# Nanobody substitutions against a CDGSH iron-binding domain

The target was an iron-binding zinc finger CDGSH type domain-containing protein from Actinomycetes.

Target sequence: MSEQPEAAVVIKVVDNGPYQVKGPVRVVDHDNNAFDLGPGRTQLLCRCGRSARKPFCDGSHTRTGFAATDRATKPDSDDSAT

Starting nanobody, numbered sequentially along the chain: QVQLVESGGGLVQAGGSLRLSCAASGRISRIFNMGWFRQAPGKEREFVAVVLWSDGSTDYAHSVKGRFTISRDNAKNTVYLQMNSLKPEDTAVYYCAVEAFDYDDNFRAYWGQGTQVTVSS

Predicted complex (target, then binder):
Amino acid sequence: MSEQPEAAVVIKVVDNGPYQVKGPVRVVDHDNNAFDLGPGRTQLLCRCGRSARKPFCDGSHTRTGFAATDRATKPDSDDSAT
Amino acid sequence: QVQLVESGGGLVQAGGSLRLSCAASGRISRIFNMGWFRQAPGKEREFVAVVLWSDGSTDYAHSVKGRFTISRDNAKNTVYLQMNSLKPEDTAVYYCAVEAFDYDDNFRAYWGQGTQVTVSS
């Protein structure tokens, strides 16, 4: 059984919180200028839209009561015919 | 495992003061923020105050601004809430919360068990 290589970058959609990006990544603005990511292997990107430090999370999701529990598993697609 | 230990709650007369403490311990690589929430009976849990660990910046719910002060001790992974000019509507269970990275670099939220604050008129 062949094994696919593990993805170099993983983005986790944290319940009620940010996108957590693990692995080597560049974050660029509209003009392709890179943000300074600092040390560390993980970045937190704003999902709630309320960060004062966009594109990075500043914890506003907790303060504002942001609620999102998105899952990659879908409802049964058989229901789409009804 | 991560433990949050709250202390400092109790019964106090209106106009009085209390100081809450919360210490985070266990398998935490680094703290992102720490803060306080509260829940009165029959109500939703609400935000009270937070401090961002990177630069010490703070934010408060409007209902407590000017009366409550959040502070931190980085060396002890501890947050404090100084509550002055307490009112009966401040009566609630106060929860410490931390968002932090574990040793696997996973970002997680942790909650304390809560400490009761009762403000009598």

Binding was never measured; every structure and outcome here came from a prediction.

## 1. D59Y

D59, in the binder's CDR2, packed against the target's helical R63 and formed a salt bridge with it. The predicted effect of D59Y on affinity was beneficial, and the substitution was kept. Y59 retained the packing without the salt bridge, perhaps because a broad ring suited the arginine better than a short acid did.

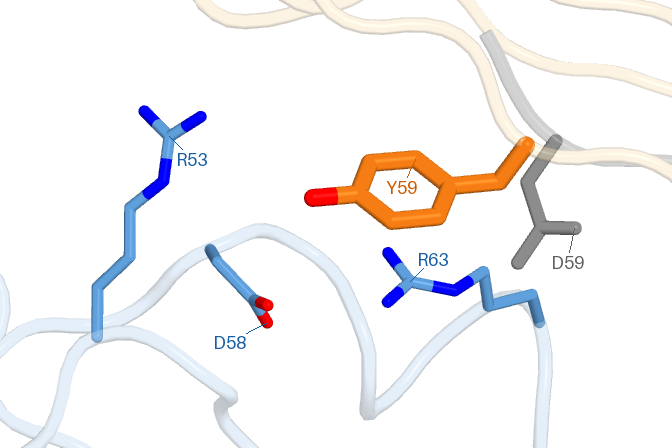
D59Y beside target R53, D58 and R63, with the old side chain gray, the new one orange and target residues blue. The close-ups each come from a single predicted structure, whose polar contacts are dashed; the text counts only contacts that most of the models share.

## 2. F32Y

F32, in CDR1, lay against target L44, C57 and D58. Modelled in complex, the F32Y mutant was seemingly a weaker binder. Y32 hydrogen-bonded to the C57 backbone but lost D58, suggesting that the hydroxyl disturbed the ring's fit.

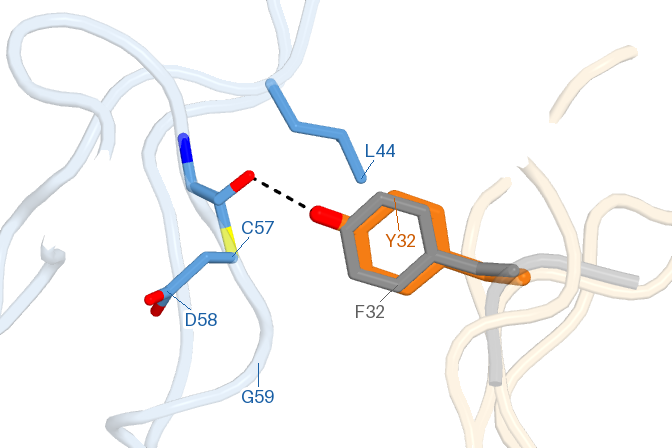
F32Y with target L44, C57, D58 and G59.

## 3. L52F

L52, in CDR2, rested on the target's loop residue D58. For the L52F mutant, the predicted strength of binding shrank. F52 kept D58, and both it and binder F32 reached target G59, so the contacts did not explain the decline.

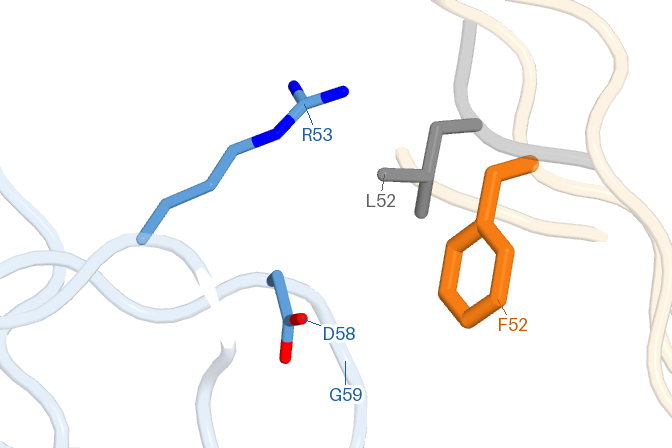
L52F with target R53, D58 and G59.

## 4. F32M/Y103D

Binder F32 covered target L44, C57 and D58, while Y103 in CDR3 had no lasting contact. Applied to the best design so far, F32M/Y103D was predicted to disfavor binding. M32 lost C57, and D103 found no partner. Losing the ring at 32 was a plausible cause, though neither substitution was tested alone.

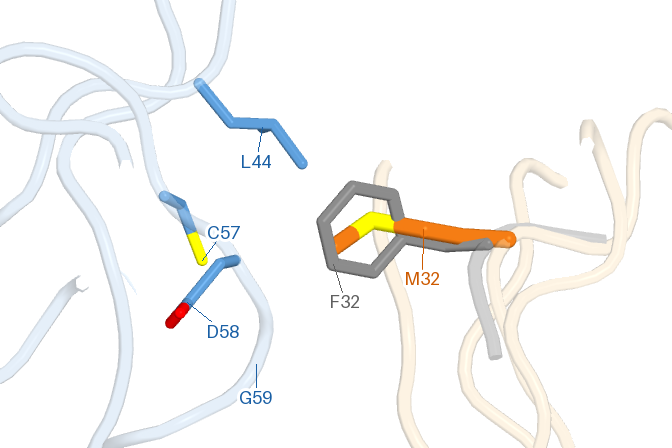
F32M with target L44, C57, D58 and G59.

## 5. F107N

F107, in CDR3, packed against target V14, P18, L44 and H61, and its backbone hydrogen-bonded to Q20. All told, the F107N mutant was predicted to bind far more weakly. It had no reliable bound structure, probably because a small polar amide could not cover this largely hydrophobic patch.

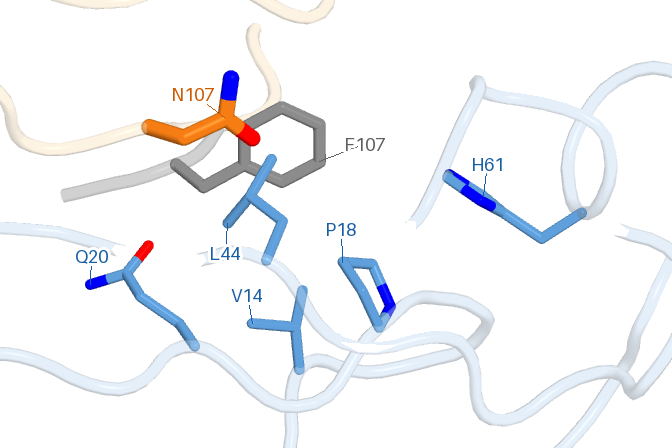
F107N with target V14, P18, Q20, L44 and H61.

## 6. E99S

E99, in CDR3, hydrogen-bonded to the target's helical H61 and T62 and also leaned on H61. The computed effect of E99S on affinity was severely detrimental. The binder could not be placed with confidence; serine presumably lacked the reach and carboxylate needed to engage the helix.

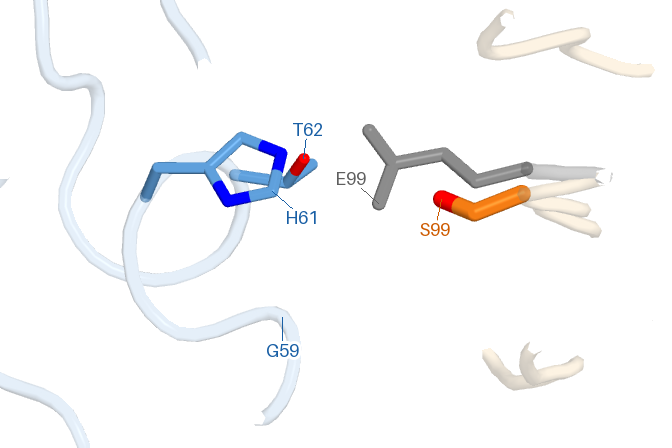
E99S with target G59, H61 and T62.

## 7. R30Q/Y103R

R30, in CDR1, only grazed target T42, and binder Y103 had no stable partner. The modelled R30Q/Y103R mutant was seemingly no different as a binder and was not adopted. Neither new side chain held a contact, and although hydrogen bonds shifted at binder D104 and D105, both substituted positions appeared peripheral.

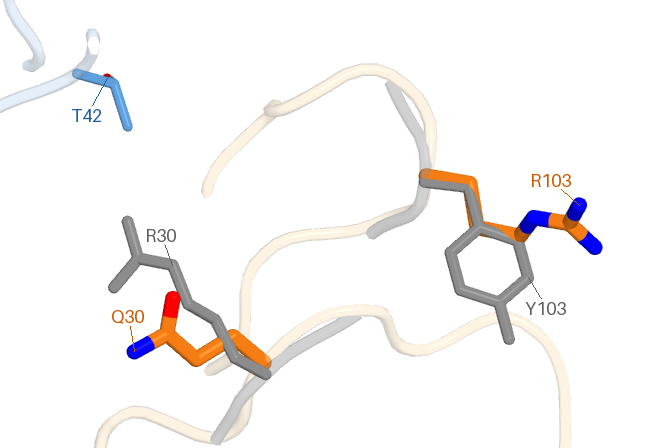
R30Q/Y103R with target T42.

## 8. D104E/F107Y

In CDR3, D104 bonded through its backbone to target K22, and F107 covered the patch around V14, P18 and L44. For the D104E/F107Y mutant, computed binding strength fell. No dependable pose emerged. A hydroxyl may have been unwelcome on that nonpolar surface, but E104 could also have contributed.

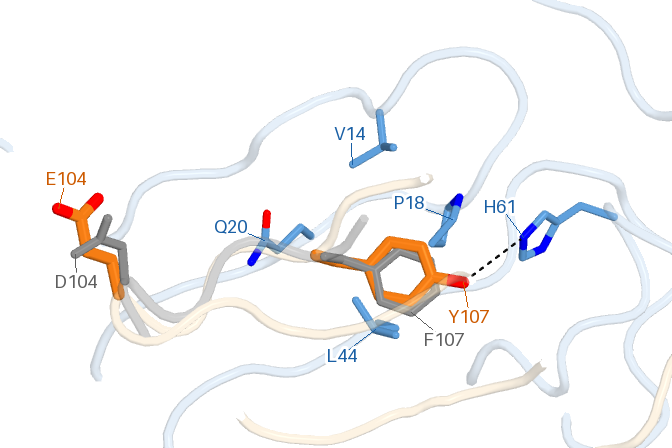
D104E/F107Y with target V14, P18, Q20, L44 and H61.

## 9. E99T

Binder E99 held target H61 and T62 through hydrogen bonds. In the best design so far, E99T was predicted to strongly disfavor binding. As with serine, the complex was left uncertain, again suggesting that a short hydroxyl side chain could not stand in for glutamate.

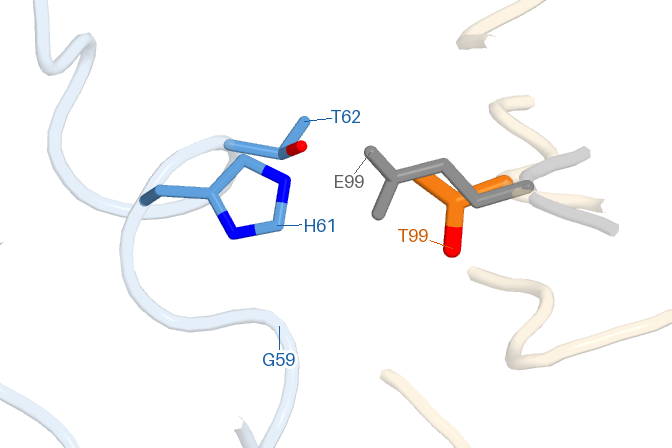
E99T with target G59, H61 and T62.

## 10. D104W/F107V

Binder D104 made a backbone bond to target K22, while F107 touched V14, P18, L44 and H61. Overall, the D104W/F107V mutant was expected to bind more weakly. Both positions kept their backbone bonds, but V107 packed only on L44, and binder E99 stopped packing on H61. Either the small valine or the bulky tryptophan could have been responsible.

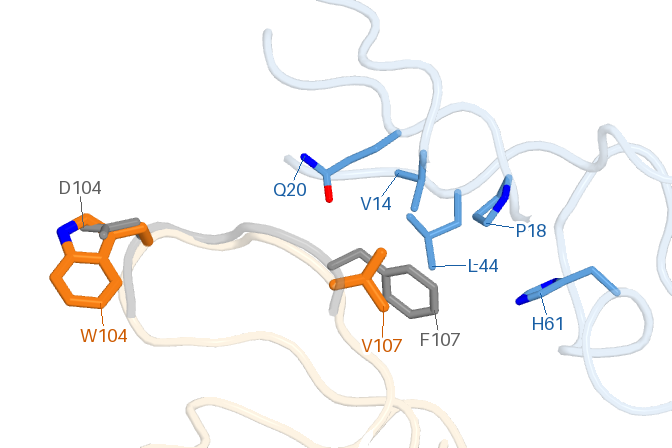
D104W/F107V with target V14, P18, Q20, L44 and H61.

## 11. F32L/D105Y

Binder F32 sat on target L44, C57 and D58. D105, in CDR3, met K22 through packing and a backbone bond, and hydrogen-bonded to T42. The predicted effect of F32L/D105Y on affinity was highly detrimental. No trustworthy pose remained, and the loss of the ring could not be separated from the loss of the acid.

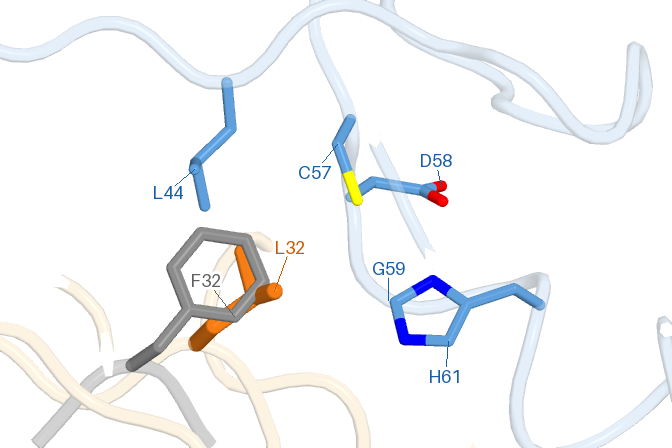
F32L with target L44, C57, D58, G59 and H61.

## 12. Y59N/F101K

Binder Y59 packed on target R63, and F101 in CDR3 lay across strand residues T42 and L44. In the modelled complex, Y59N/F101K appeared to be a weaker binder. Both new residues kept those partners and added hydrogen bonds to the target backbone. Among other shifts, binder F47 lost R63 and D104 lost K22. The added polar contacts apparently did not compensate for removing two aromatic rings.

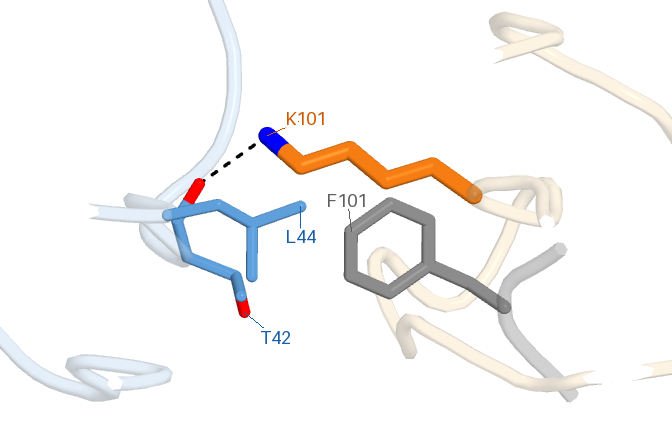
F101K with target T42 and L44.

## 13. F32V/D105N

Binder F32 contacted target L44, C57 and D58, and D105 engaged K22 and T42. For the F32V/D105N mutant, predicted binding strength dropped sharply. Its placement on the target was unresolved. Valine may have been too small, or the charge at 105 may have mattered, since asparagine has nearly the shape of aspartate.

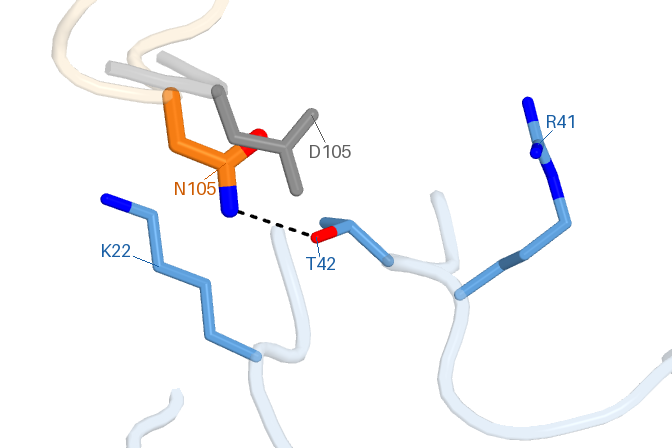
D105N with target K22, R41 and T42.

## 14. D105Q/N106Q

Binder D105 engaged target K22 and T42, and its CDR3 neighbor N106 hydrogen-bonded to K22. Added to the best design so far, D105Q/N106Q disfavored binding in the prediction. Q105 kept K22 and made a backbone bond to Q20 but lost T42, while Q106 switched to K12. The longer, neutral side chains seemed to fit these strands less well.

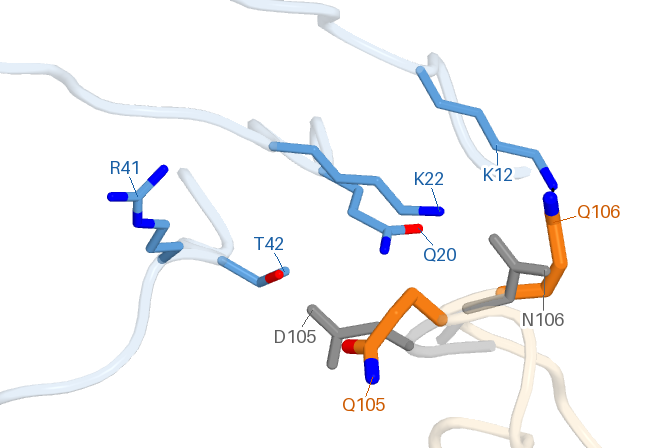
D105Q/N106Q with target K12, Q20, K22, R41 and T42.

## 15. F107I

Binder F107 spanned target V14, P18, L44 and H61. On balance, the F107I mutant was predicted to bind about as well, and phenylalanine was retained. I107 kept only the L44 packing and the backbone bond to Q20, so a sizeable aliphatic side chain apparently sufficed. V107 had shown the same contacts, which meant that their reduced range alone did not explain mutant 10.

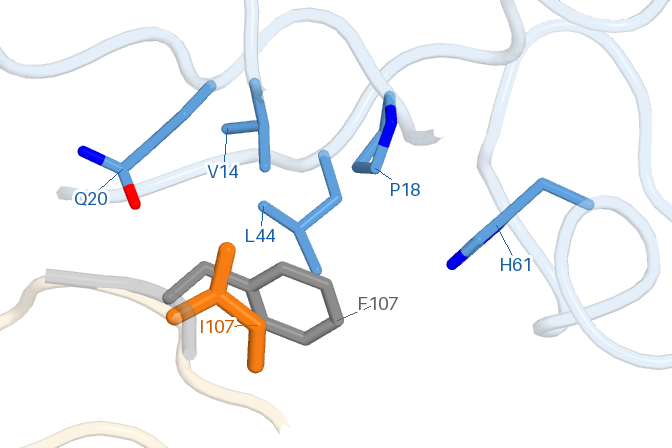
F107I with target V14, P18, Q20, L44 and H61.

## 16. N106D/R108A

In CDR3, N106 hydrogen-bonded to target K22, and R108 had no persistent contact. The expected effect of N106D/R108A on affinity was beneficial, and both substitutions joined D59Y. D106 formed a salt bridge with K22 and a hydrogen bond to Q20, while A108 made no steady contact. The new charge pair was a likely contributor, although removing an arginine near the lysine-bearing strands may also have helped.

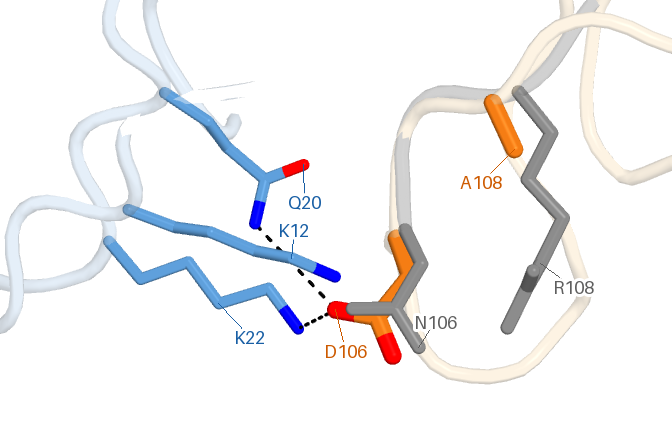
N106D/R108A with target K12, Q20 and K22.

## 17. Y59D

Binder Y59 lay against target R63, and Y59D restored the starting residue. Modelled with the target, this mutant was seemingly a weaker binder. D59 packed on R63 and regained its salt bridge, yet tyrosine was again preferred, perhaps because a solvent-exposed charge pair was worth less than the ring's broad surface.

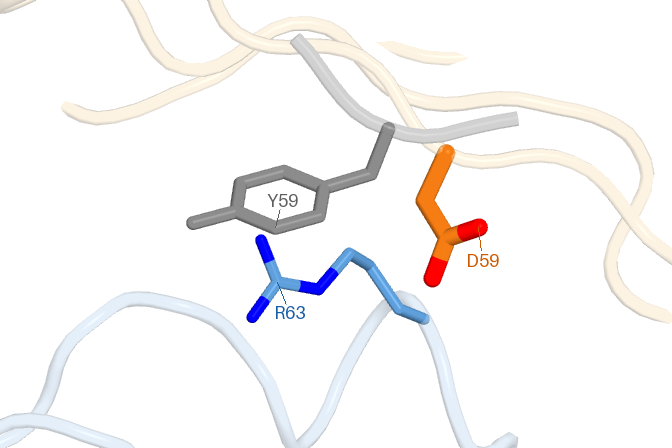
Y59D with target R63.

## 18. N33Q

N33, in CDR1, only brushed target G59 and T62. For the N33Q mutant, the predicted strength of binding grew, and the substitution was kept. Q33 packed on G59 and hydrogen-bonded to both its backbone and T62. The extra methylene probably brought the amide within reach.

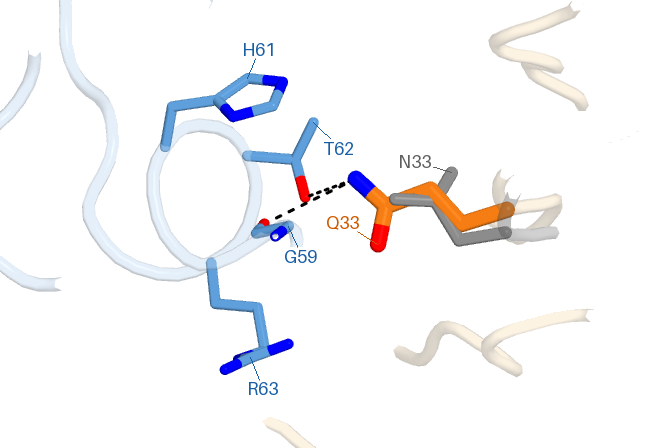
N33Q with target G59, H61, T62 and R63.

## What the predictions favored

The best design overall was N33Q/D59Y/N106D/R108A. It was predicted to bind far better than the starting nanobody, although its modelled interface was only moderately confident.

Final sequence: QVQLVESGGGLVQAGGSLRLSCAASGRISRIFQMGWFRQAPGKEREFVAVVLWSDGSTYYAHSVKGRFTISRDNAKNTVYLQMNSLKPEDTAVYYCAVEAFDYDDDFAAYWGQGTQVTVSS

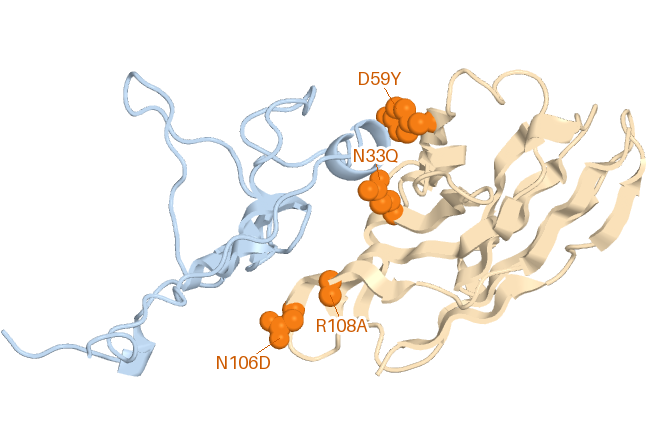
The final complex, with the target pale blue, the binder pale orange and side chains that differ from the start as orange spheres.

The predictions favored hydrophobic cover around target L44, supplied by binder F32, F101 and F107. Phenylalanine or isoleucine served at 107, whereas every mutant that replaced F32 did worse, though only tyrosine was tested there alone. At the target's helix, the preference was for long polar side chains, E99 at H61 and Q33 at G59 and T62. Framework F37 packed on T62, while F47, V50 and Y59 packed on R63.

Along the target's strands, the favored CDR3 was acidic, with D105 at T42 and D106 at K22, although the evidence came from paired substitutions. Binder positions 30, 103 and 108 contributed little direct contact. The predictions argued against short hydroxyl side chains at 99, a small polar residue at 107, phenylalanine at 52, and giving up the tyrosine at 59 for a salt bridge.